# Reading a Nanobody Interface on a Bacterial DNA-Binding Protein

## The target and its site

The target is a DNA-binding protein from Gammaproteobacteria, and the sequence here may be a single domain of it. The binder is a nanobody, a one-domain antibody fragment that reaches its target mainly through three loops: CDR1, CDR2 and CDR3. Every structure and outcome below is a computer prediction; no assay has tested any of them.

Target sequence: MDHLQAHQYFLNKPEATVSQPFGEGVDVYKVKGKMFATLALGKDMGGENSNIWRINLKCDPDEAQALRDIFSSVLPGYHMNKRLWNTVLLDGSIPQGEIERMIDNSYLLVVKKMPKKAQTSLLYQLH

Starting nanobody: EVQLVESGGGVVQPGGSLRLSCVASRIIVSTHTMAWYRQTPGNQRDWLATILSDGTLKYADSVKGRFTVSRDNAKNTVYLQMNSLRPEDTALYYCRDLNSLYWGQGTLVTVSS

Backbone model:
Amino acid sequence: MDHLQAHQYFLNKPEATVSQPFGEGVDVYKVKGKMFATLALGKDMGGENSNIWRINLKCDPDEAQALRDIFSSVLPGYHMNKRLWNTVLLDGSIPQGEIERMIDNSYLLVVKKMPKKAQTSLLYQLH
Amino acid sequence: EVQLVESGGGVVQPGGSLRLSCVASRIIVSTHTMAWYRQTPGNQRDWLATILSDGTLKYADSVKGRFTVSRDNAKNTVYLQMNSLRPEDTALYYCRDLNSLYWGQGTLVTVSS
């Protein structure tokens, strides 16, 4: 999955919006005002990760550490709570279906904290 | 909605083997990423093994070479084959569907001489 595919996959989520609240270079994706993803070019992450697109995703804490152990391209959340967020490098090393699952889970984790009416509306639109 | 039912736990001597089963309903196991975890009292759950939706197998270092994850699509079931069991493998073992984040209820494995 490249950064254009990730962008489109985020915006295909029900009621997803994109903005740049931190200025140019970081796209932030929200549902009903709650952030579920970011997308940025990794110019300042260190030499070997320079110029690799990255996404930040919310992740279940039990899974977050496992994913970092499984995939070298899954890192602790960059500028995010490292217990609750992972950074995923879009370097082609992770199967596309796994990145899509991680995105789906990030969105669901955010939606499940909402009032039940909002959850029901958004979950009905997912499929 | 999603249900995961683990079975196959029990008491076994060190060096023994067990096969755990996780029967799933309301999901299709062959299209999901499925994982096994274990937990001892007072500790967080430890990841053991994952079968990715494409069939790729991943293992924690602590079980690599001793445990094997597999699935049977016709039975909608995921397995954990555990060989060369040690007393430190004593735990409650959980199946998890990583596409829905649902847990099973767990099956107890006790390894003692």
């Amino acid at each position: 999955m490249d950064h254009l595919q990730a962008h489109q996959y985020f915006l295909n989520k029900p009621e997803a919006t994109v903005s740049q609240p931190f200025g140019e270079g970081v796209d932030v994706y929200k549902v009903k005002g709650k952030m579920f993803a970011t997308l940025a070019l990794g110019k300042d992450m260190g030499g070997e990760n320079s110029n690799i697109w990255r996404i930040n995703l919310k992740c279940d804490p039990d899974e977050a550490q496992a994913l970092r152990d499984i995939f070298s391209s899954v890192l602790p959340g960059y500028h995010m709570n490292k217990r609750l967020w992972n950074t995923v490098l879009l370097d082609g090393s992770i199967p596309q279906g796994e990145i899509e699952r991680m995105i789906d889970n990030s969105y669901l984790l955010v939606v499940k904290k909402m009032p039940k009416k909002a959850q029901t509306s958004l979950l009905y639109q997912l499929h | 909605e999603v249900q995961l039912v683990e079975s196959g736990g029990g008491v076994v001597q060190p060096g023994g083997s067990l096969r755990l089963s996780c029967v799933a309903s309301r999901i299709i196991v062959s299209t999901h990423t499925m994982a096994w975890y274990r937990q001892t009292p007072g500790n967080q759950r430890d990841w053991l093994a994952t079968i990715l939706s494409d069939g790729t197998l991943k293992y924690a270092d602590s079980v690599k070479g001793r445990f094997t994850v597999s699935r049977d699509n016709a039975k909608n079931t995921v397995y954990l084959q555990m060989n060369s069991l040690r007393p430190e493998d004593t735990a409650l073992y959980y199946c998890r569907d990583l596409n829905s984040l649902y847990w099973g209820q767990g099956t107890l494995v006790t390894v003692s001489s």

Residue numbers simply count along each chain, without an antibody numbering scheme.

The site is mostly helical. The target offers acids (D60, D62, E63, E98), bases (R101, K112) and a nonpolar surface that includes I70, F71 and L109. In the starting model, the binder's CDR1 and CDR3 lie near E98, R101 and N105, CDR2 faces I70 and E98, and binder R96 pairs with D60.

Each candidate changes the parent, meaning the best design so far. A candidate that scores above the parent replaces it; otherwise the parent stays.

## The CDR loops on the helices

Problem: The first candidate is T50E/L101I. In the parent, CDR2's T50 only grazes the target's I70, while CDR3's L101 packs against N105 and L109. Does an acid at 50 suit this surface, with a reshaped side chain at 101?

Solution: The candidate scores far below the parent, which stays. The model finds no binding pose it can trust, so there are no new contacts to read. E50 would put a charge near nonpolar I70, a plausible cost, but the pair cannot be separated.

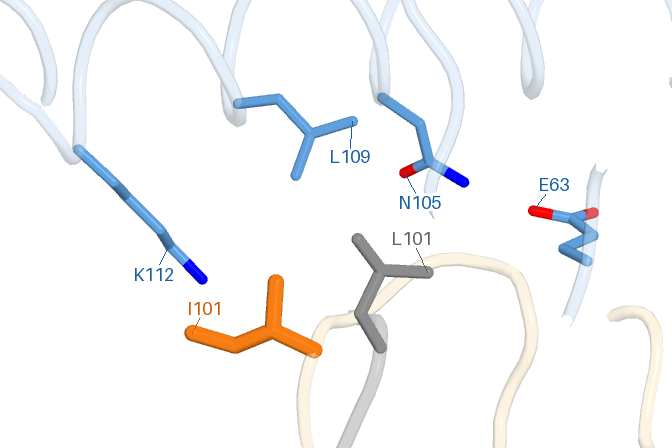
L101I near the target's E63, N105, L109 and K112, with the old side chain gray, the new one orange and target residues blue. In every panel, a dashed line is a polar contact in that particular model; the description keeps to bonds found in a majority of the models.

Problem: Next comes L52R/L98Q. L52, in CDR2, packs on the target's E98. L98, in CDR3, packs on E63 and R101, and its backbone hydrogen-bonds to R101 and N105. Can polar side chains do these jobs?

Solution: Computed binding goes down sharply, and the parent is kept. No reliable placement emerges. R52 could in principle attract E98, yet that does not rescue the candidate; losing nonpolar surface at both positions may be part of the reason.

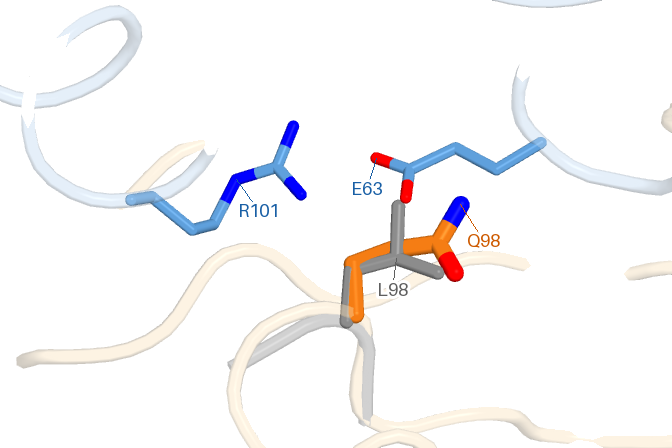
L98Q beside the target's E63 and R101, with the variant laid onto the earlier pose.

Problem: T33D/N99S touches CDR1 and CDR3. T33 hydrogen-bonds to the target's E98 and packs on E98 and R101; N99 packs on R101. What happens when 33 becomes acidic and 99 becomes smaller?

Solution: This is a much poorer predicted binder, so neither change is carried forward. The modelled complex has no dependable pose. D33 would bring a negative charge close to E98, and that repulsion is a likely contributor, though the share due to N99S is unknown.

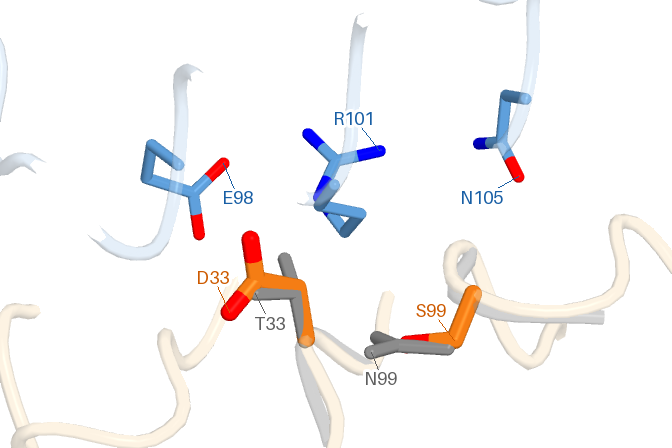
T33D and N99S near the target's E98, R101 and N105, laid onto the earlier pose.

Problem: In R96Y/L98K, both changes are in CDR3. R96 forms a salt bridge with the target's D60, and L98 has the packing and backbone bonds already described. Can the positive charge move from 96 to 98?

Solution: Far below the parent again, and the parent remains. The prediction gives no usable pose. Y96 cannot form a salt bridge, and K98 would carry its charge near the target's R101, so the swap probably loses attraction and adds repulsion.

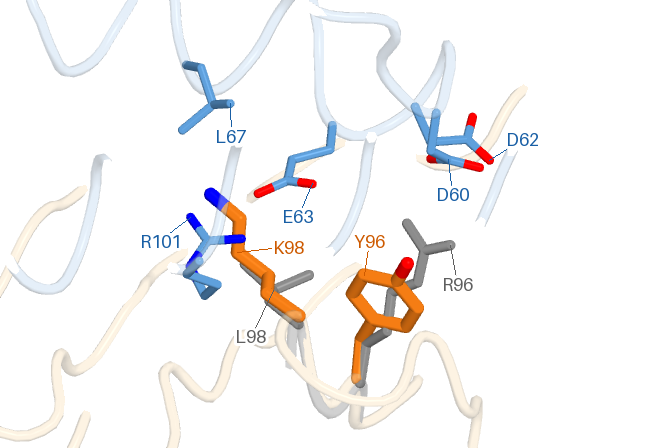
R96Y and L98K near the target's D60, D62, E63, L67 and R101, laid onto the earlier pose.

Problem: L98I/L101F keeps both CDR3 positions nonpolar. L98 still starts on E63 and R101, and L101 on N105 and L109. Is nonpolar character enough?

Solution: Apparently not for this pair: computed binding falls a long way, and the parent stands. The binder has no well-defined position in the model. Polarity has hardly changed, so side-chain shape or size is the likelier issue, at one position or both.

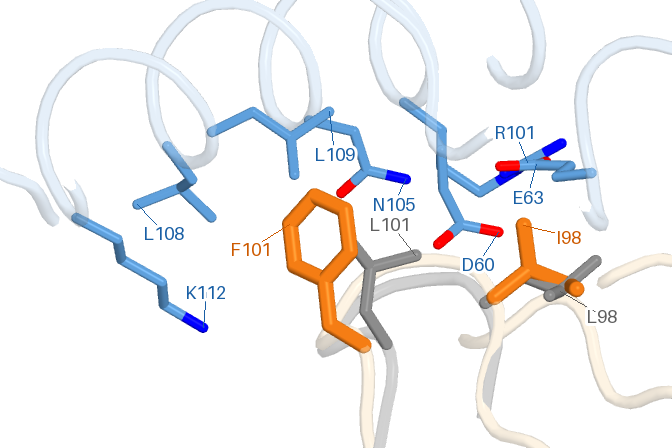
L98I and L101F with the target's D60, E63, R101, N105, L108, L109 and K112, laid onto the earlier pose.

## CDR2 near P95 and E98

Problem: L52P/D54F reshapes CDR2. L52 packs on the target's E98, whereas D54 makes only slight contact with P95. Could a ring at 54 find more to hold?

Solution: The candidate ranks far under the parent and is dropped. No convincing pose supports a new contact for F54. Proline restricts the backbone, which may disturb the loop, but the two changes arrive together.

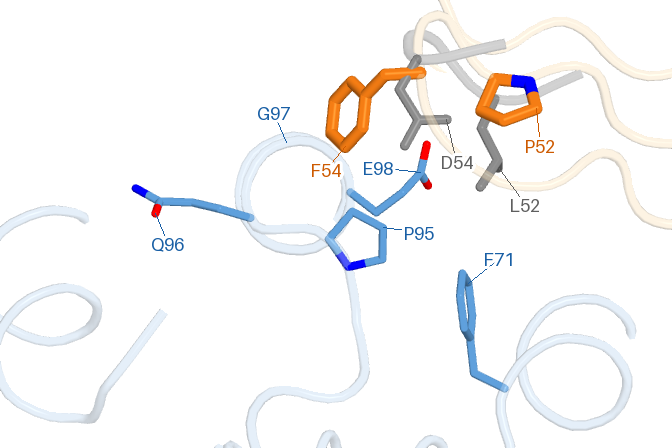
L52P and D54F near the target's F71, P95, Q96, G97 and E98, laid onto the earlier pose.

Problem: L52F/L101V enlarges one nonpolar side chain and trims another. The old L52 packs on E98; the old L101 packs on N105 and L109. Does the exchange of bulk pay off?

Solution: It is predicted to bind much less well, and the parent is unchanged. Again the model commits to no pose. Both replacements stay nonpolar, so a mismatch in size is possible, but the contacts cannot show where.

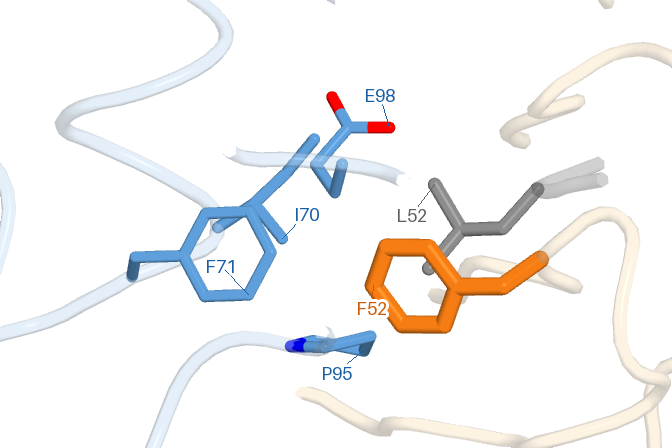
L52F near the target's I70, F71, P95 and E98.

## Position 58 and the tip of CDR3

Problem: K58I/S100L makes two polar positions nonpolar. K58, in CDR2, packs on the target's I70. S100, in CDR3, has only a slight contact with K112. Is this a gain or a loss?

Solution: The candidate scores above the parent and becomes the new parent, carrying I58 and L100. I58 packs on I70 and F71, while L100 has no steady target contact. The pose shifts: W47 gains D69, T50 gains I70 and L52 gains P95, while T33 loses its packing on E98 and R101, and Y37 loses D62. A nonpolar residue at 58 plausibly suits I70 and F71, but S100L may also contribute.

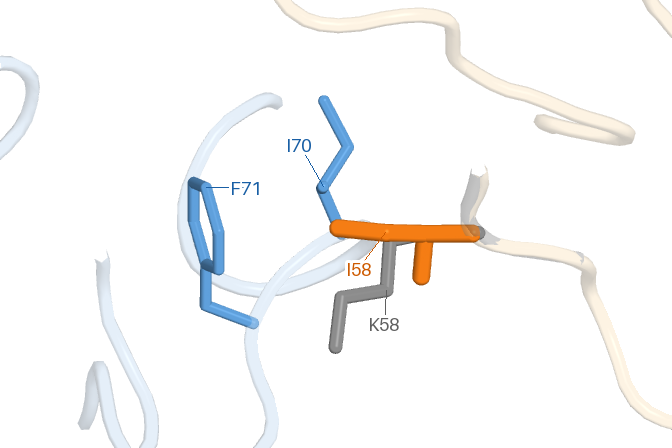
K58I beside the target's I70 and F71, with the old binder laid onto the new pose.

Problem: L101R is a single change. In the shifted pose, the parent's L101 packs on the target's D60 and E63. Both are acids, so would an arginine do better?

Solution: Computed binding drops heavily, and L101 stays. The expected charge attraction does not yield a trustworthy pose. Arginine's greater length may fit poorly here, but no contacts confirm it.

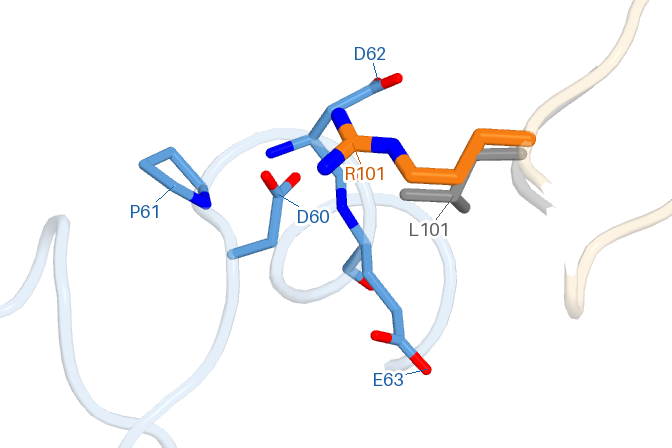
L101R near the target's D60, P61, D62 and E63, laid onto the earlier pose.

Problem: I58M tests another nonpolar side chain where I58 packs on the target's I70 and F71. Is methionine an equal substitute?

Solution: No. The candidate is a far poorer predicted binder, and the parent keeps I58. The model has no firm pose. Methionine is more flexible than isoleucine, which might matter, but the size of the drop is not explained by any visible contact.

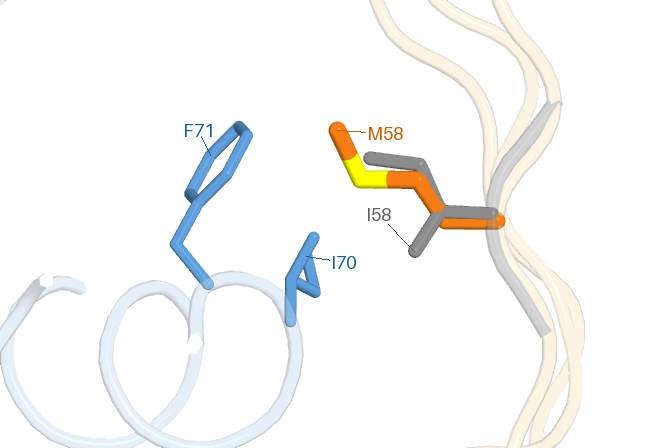
I58M beside the target's I70 and F71, laid onto the earlier pose.

Problem: L101Y puts an aromatic ring with a hydroxyl where L101 packs on the target's D60 and E63. Does the extra surface help?

Solution: It scores far below the parent, which is retained. Nothing in the prediction settles into a reliable complex. Tyrosine is bulkier than leucine, so crowding is a reasonable suspicion.

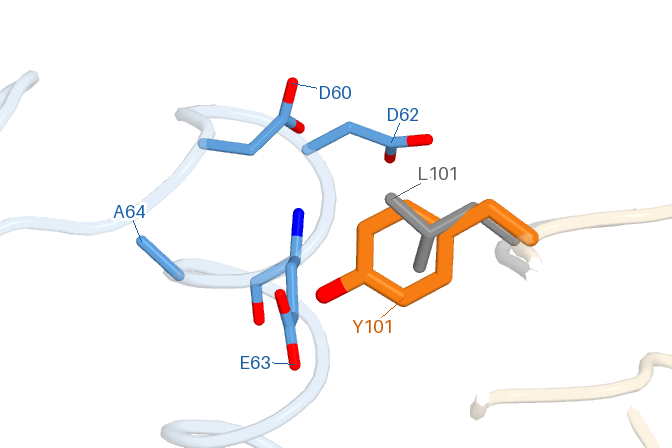
L101Y near the target's D60, D62, E63 and A64, laid onto the earlier pose.

Problem: I58Y brings a similar ring to CDR2, where I58 packs on the target's I70 and F71. Does a tyrosine fare differently here?

Solution: Computed binding goes up by a large margin, and Y58 enters the parent. Y58 still packs on I70 and F71, probably offering them a broader aromatic surface. The pose moves too: T33 packs on R101, and Y37 packs on D62 and hydrogen-bonds to its backbone. In exchange, W47 loses D69, T50 loses I70 and L52 loses F71.

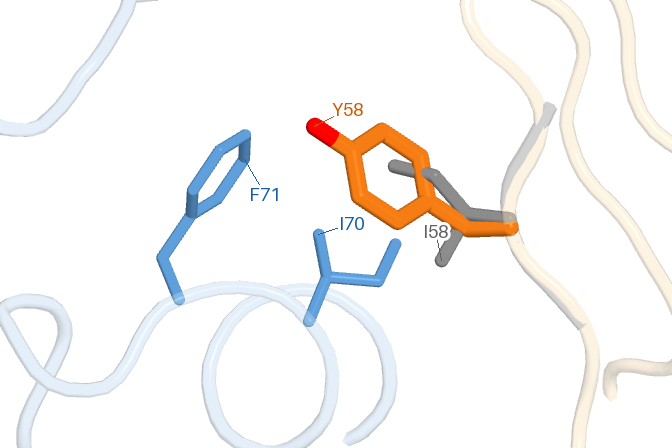
I58Y beside the target's I70 and F71, with the old binder laid onto the new pose.

Problem: T50V/L101T makes CDR2 less polar and CDR3 more so. T50 only brushes the target's I70, and L101 once more packs on N105 and L109. Does the trade work?

Solution: This is a better predicted binder, so V50 and T101 join the parent. V50 packs on I70, a sensible nonpolar match. T101 packs on D60 and L109 and hydrogen-bonds to N105. Elsewhere, W47 packs on and hydrogen-bonds to D69, and N99 gains a backbone hydrogen bond to N105. The two changes share the credit.

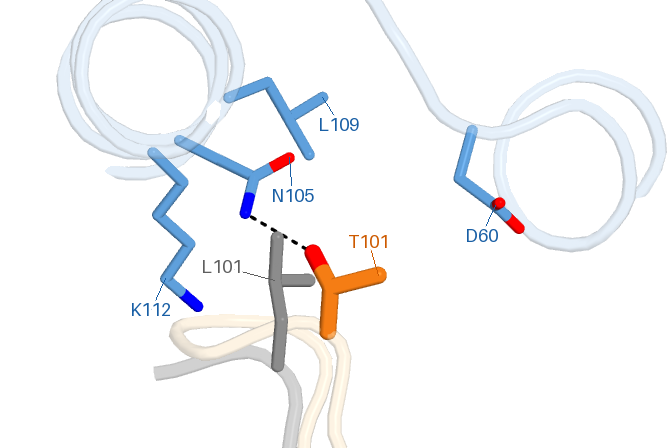
L101T near the target's D60, N105, L109 and K112.

## The acidic corner at D60 and D62

Problem: T33S/R96H alters CDR1 and CDR3. T33 hydrogen-bonds to the target's E98 and R101 and packs on R101; R96 forms salt bridges with D60 and D62. Can smaller relatives hold on?

Solution: The candidate lands far below the parent, and both changes are discarded. The pose is no longer dependable. Histidine is often uncharged, so weaker pairing with the acids is a plausible cause, though T33S may add to the loss.

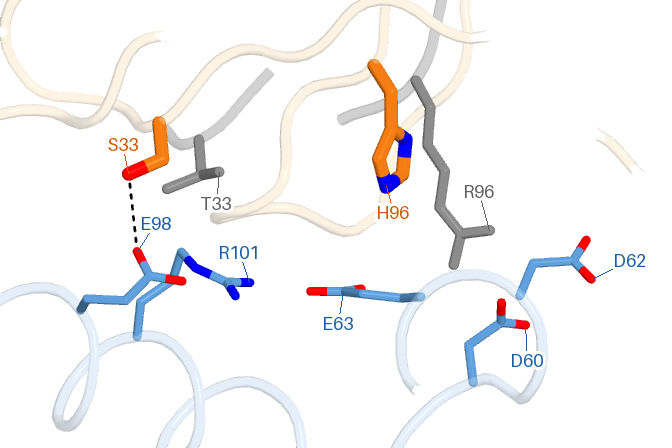
T33S and R96H near the target's D60, D62, E63, E98 and R101.

Problem: R96Q tests that position alone. Glutamine is polar but neutral, and R96 bridges the target's D60 and D62. Is polarity sufficient?

Solution: Predicted binding is far worse, so R96 remains. Q96 keeps no steady target contact, and N99 loses its backbone hydrogen bond to N105. Without a positive charge, glutamine cannot replace the salt bridges, which is the likely reason.

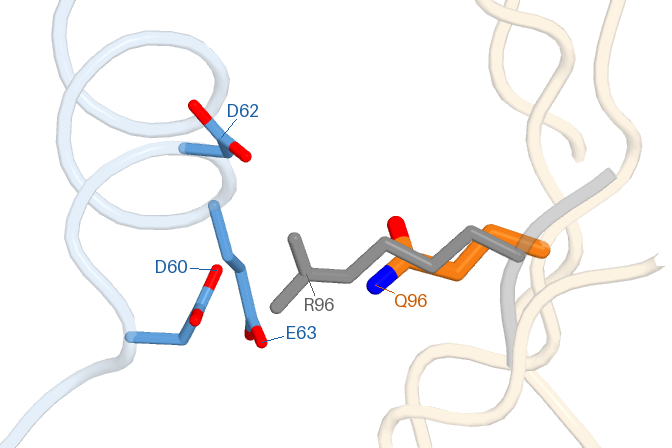
R96Q near the target's D60, D62 and E63.

## I70 and F71 beneath CDR2

Problem: Y58R/T101S changes both loops. Y58 packs on the target's I70 and F71; T101 packs on D60 and L109 and hydrogen-bonds to N105. Could arginine replace the ring while serine keeps the hydroxyl?

Solution: The parent wins by a wide margin and is kept. R58 still packs on I70 and F71 and even hydrogen-bonds to I70's backbone, but S101 has only a faint contact with D60. L52 gains F71 and P95, while T33 loses R101 and Y37 loses its hydrogen bond to D62's backbone. Losing the aromatic ring and threonine's methyl group may both hurt.

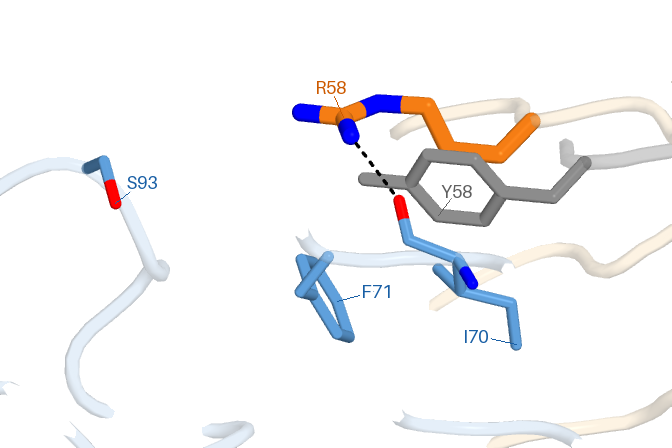
Y58R near the target's I70, F71 and S93.

Problem: V50D/Y58F places an acid where V50 packs on the target's I70, and removes the hydroxyl from Y58, which packs on I70 and F71. Does the remaining ring suffice?

Solution: The candidate ranks far beneath the parent, which is unchanged. No confident complex forms in the prediction. A charge facing I70 is a likely problem, but the effect of Y58F cannot be isolated.

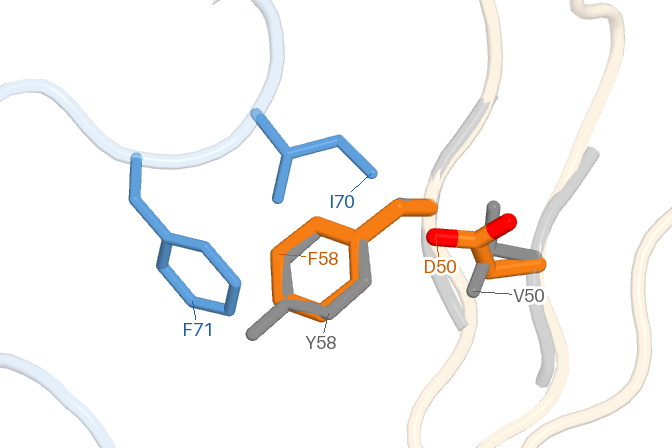
V50D and Y58F beside the target's I70 and F71, laid onto the earlier pose.

The best design overall is therefore the parent carrying T50V/K58Y/S100L/L101T relative to the start. It is predicted to be a far better binder than the starting nanobody.

Final nanobody: EVQLVESGGGVVQPGGSLRLSCVASRIIVSTHTMAWYRQTPGNQRDWLAVILSDGTLYYADSVKGRFTVSRDNAKNTVYLQMNSLRPEDTALYYCRDLNLTYWGQGTLVTVSS

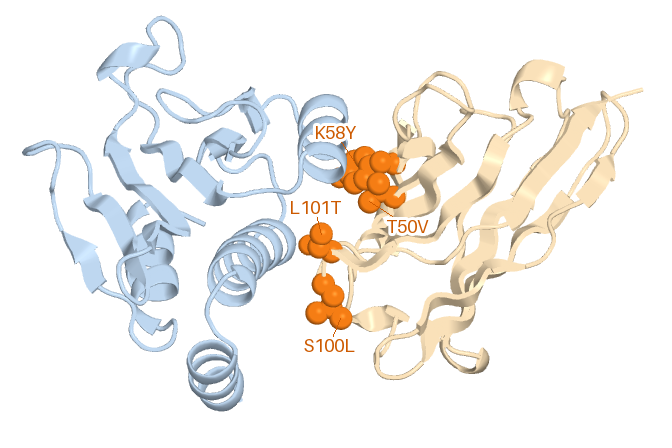
The whole final complex, with the target pale blue, the binder pale orange and the side chains that differ from the start shown as orange spheres.

## What this target wants from a binder

The predictions favor a nonpolar and aromatic CDR2 over the target's I70 and F71. At binder position 58, tyrosine is the strongest choice seen; methionine fails alone, while arginine and phenylalanine fail only in pairs. At 50, valine suits I70, and acids look unwise, though each was tried with a partner. Leucine at 52 is worth keeping, since arginine, proline and phenylalanine all appear in losing pairs.

In CDR3, R96 has the clearest role: a positive charge for D60 and D62, which neutral glutamine cannot supply. L98 packs on E63 and R101, and no replacement tried there succeeds, always with a second change present. At 101, threonine fits beside D60, N105 and L109, while arginine and tyrosine each fail alone, so bulk there is a risk. L100 makes a backbone hydrogen bond to K112 in the final model, but the value of its side chain is unproven.

In CDR1, T33 serves E98 and R101; an acid there is doubtful. The framework residues Y37, W47 and W103 also touch the target and were never varied, so keeping them is prudent rather than proven.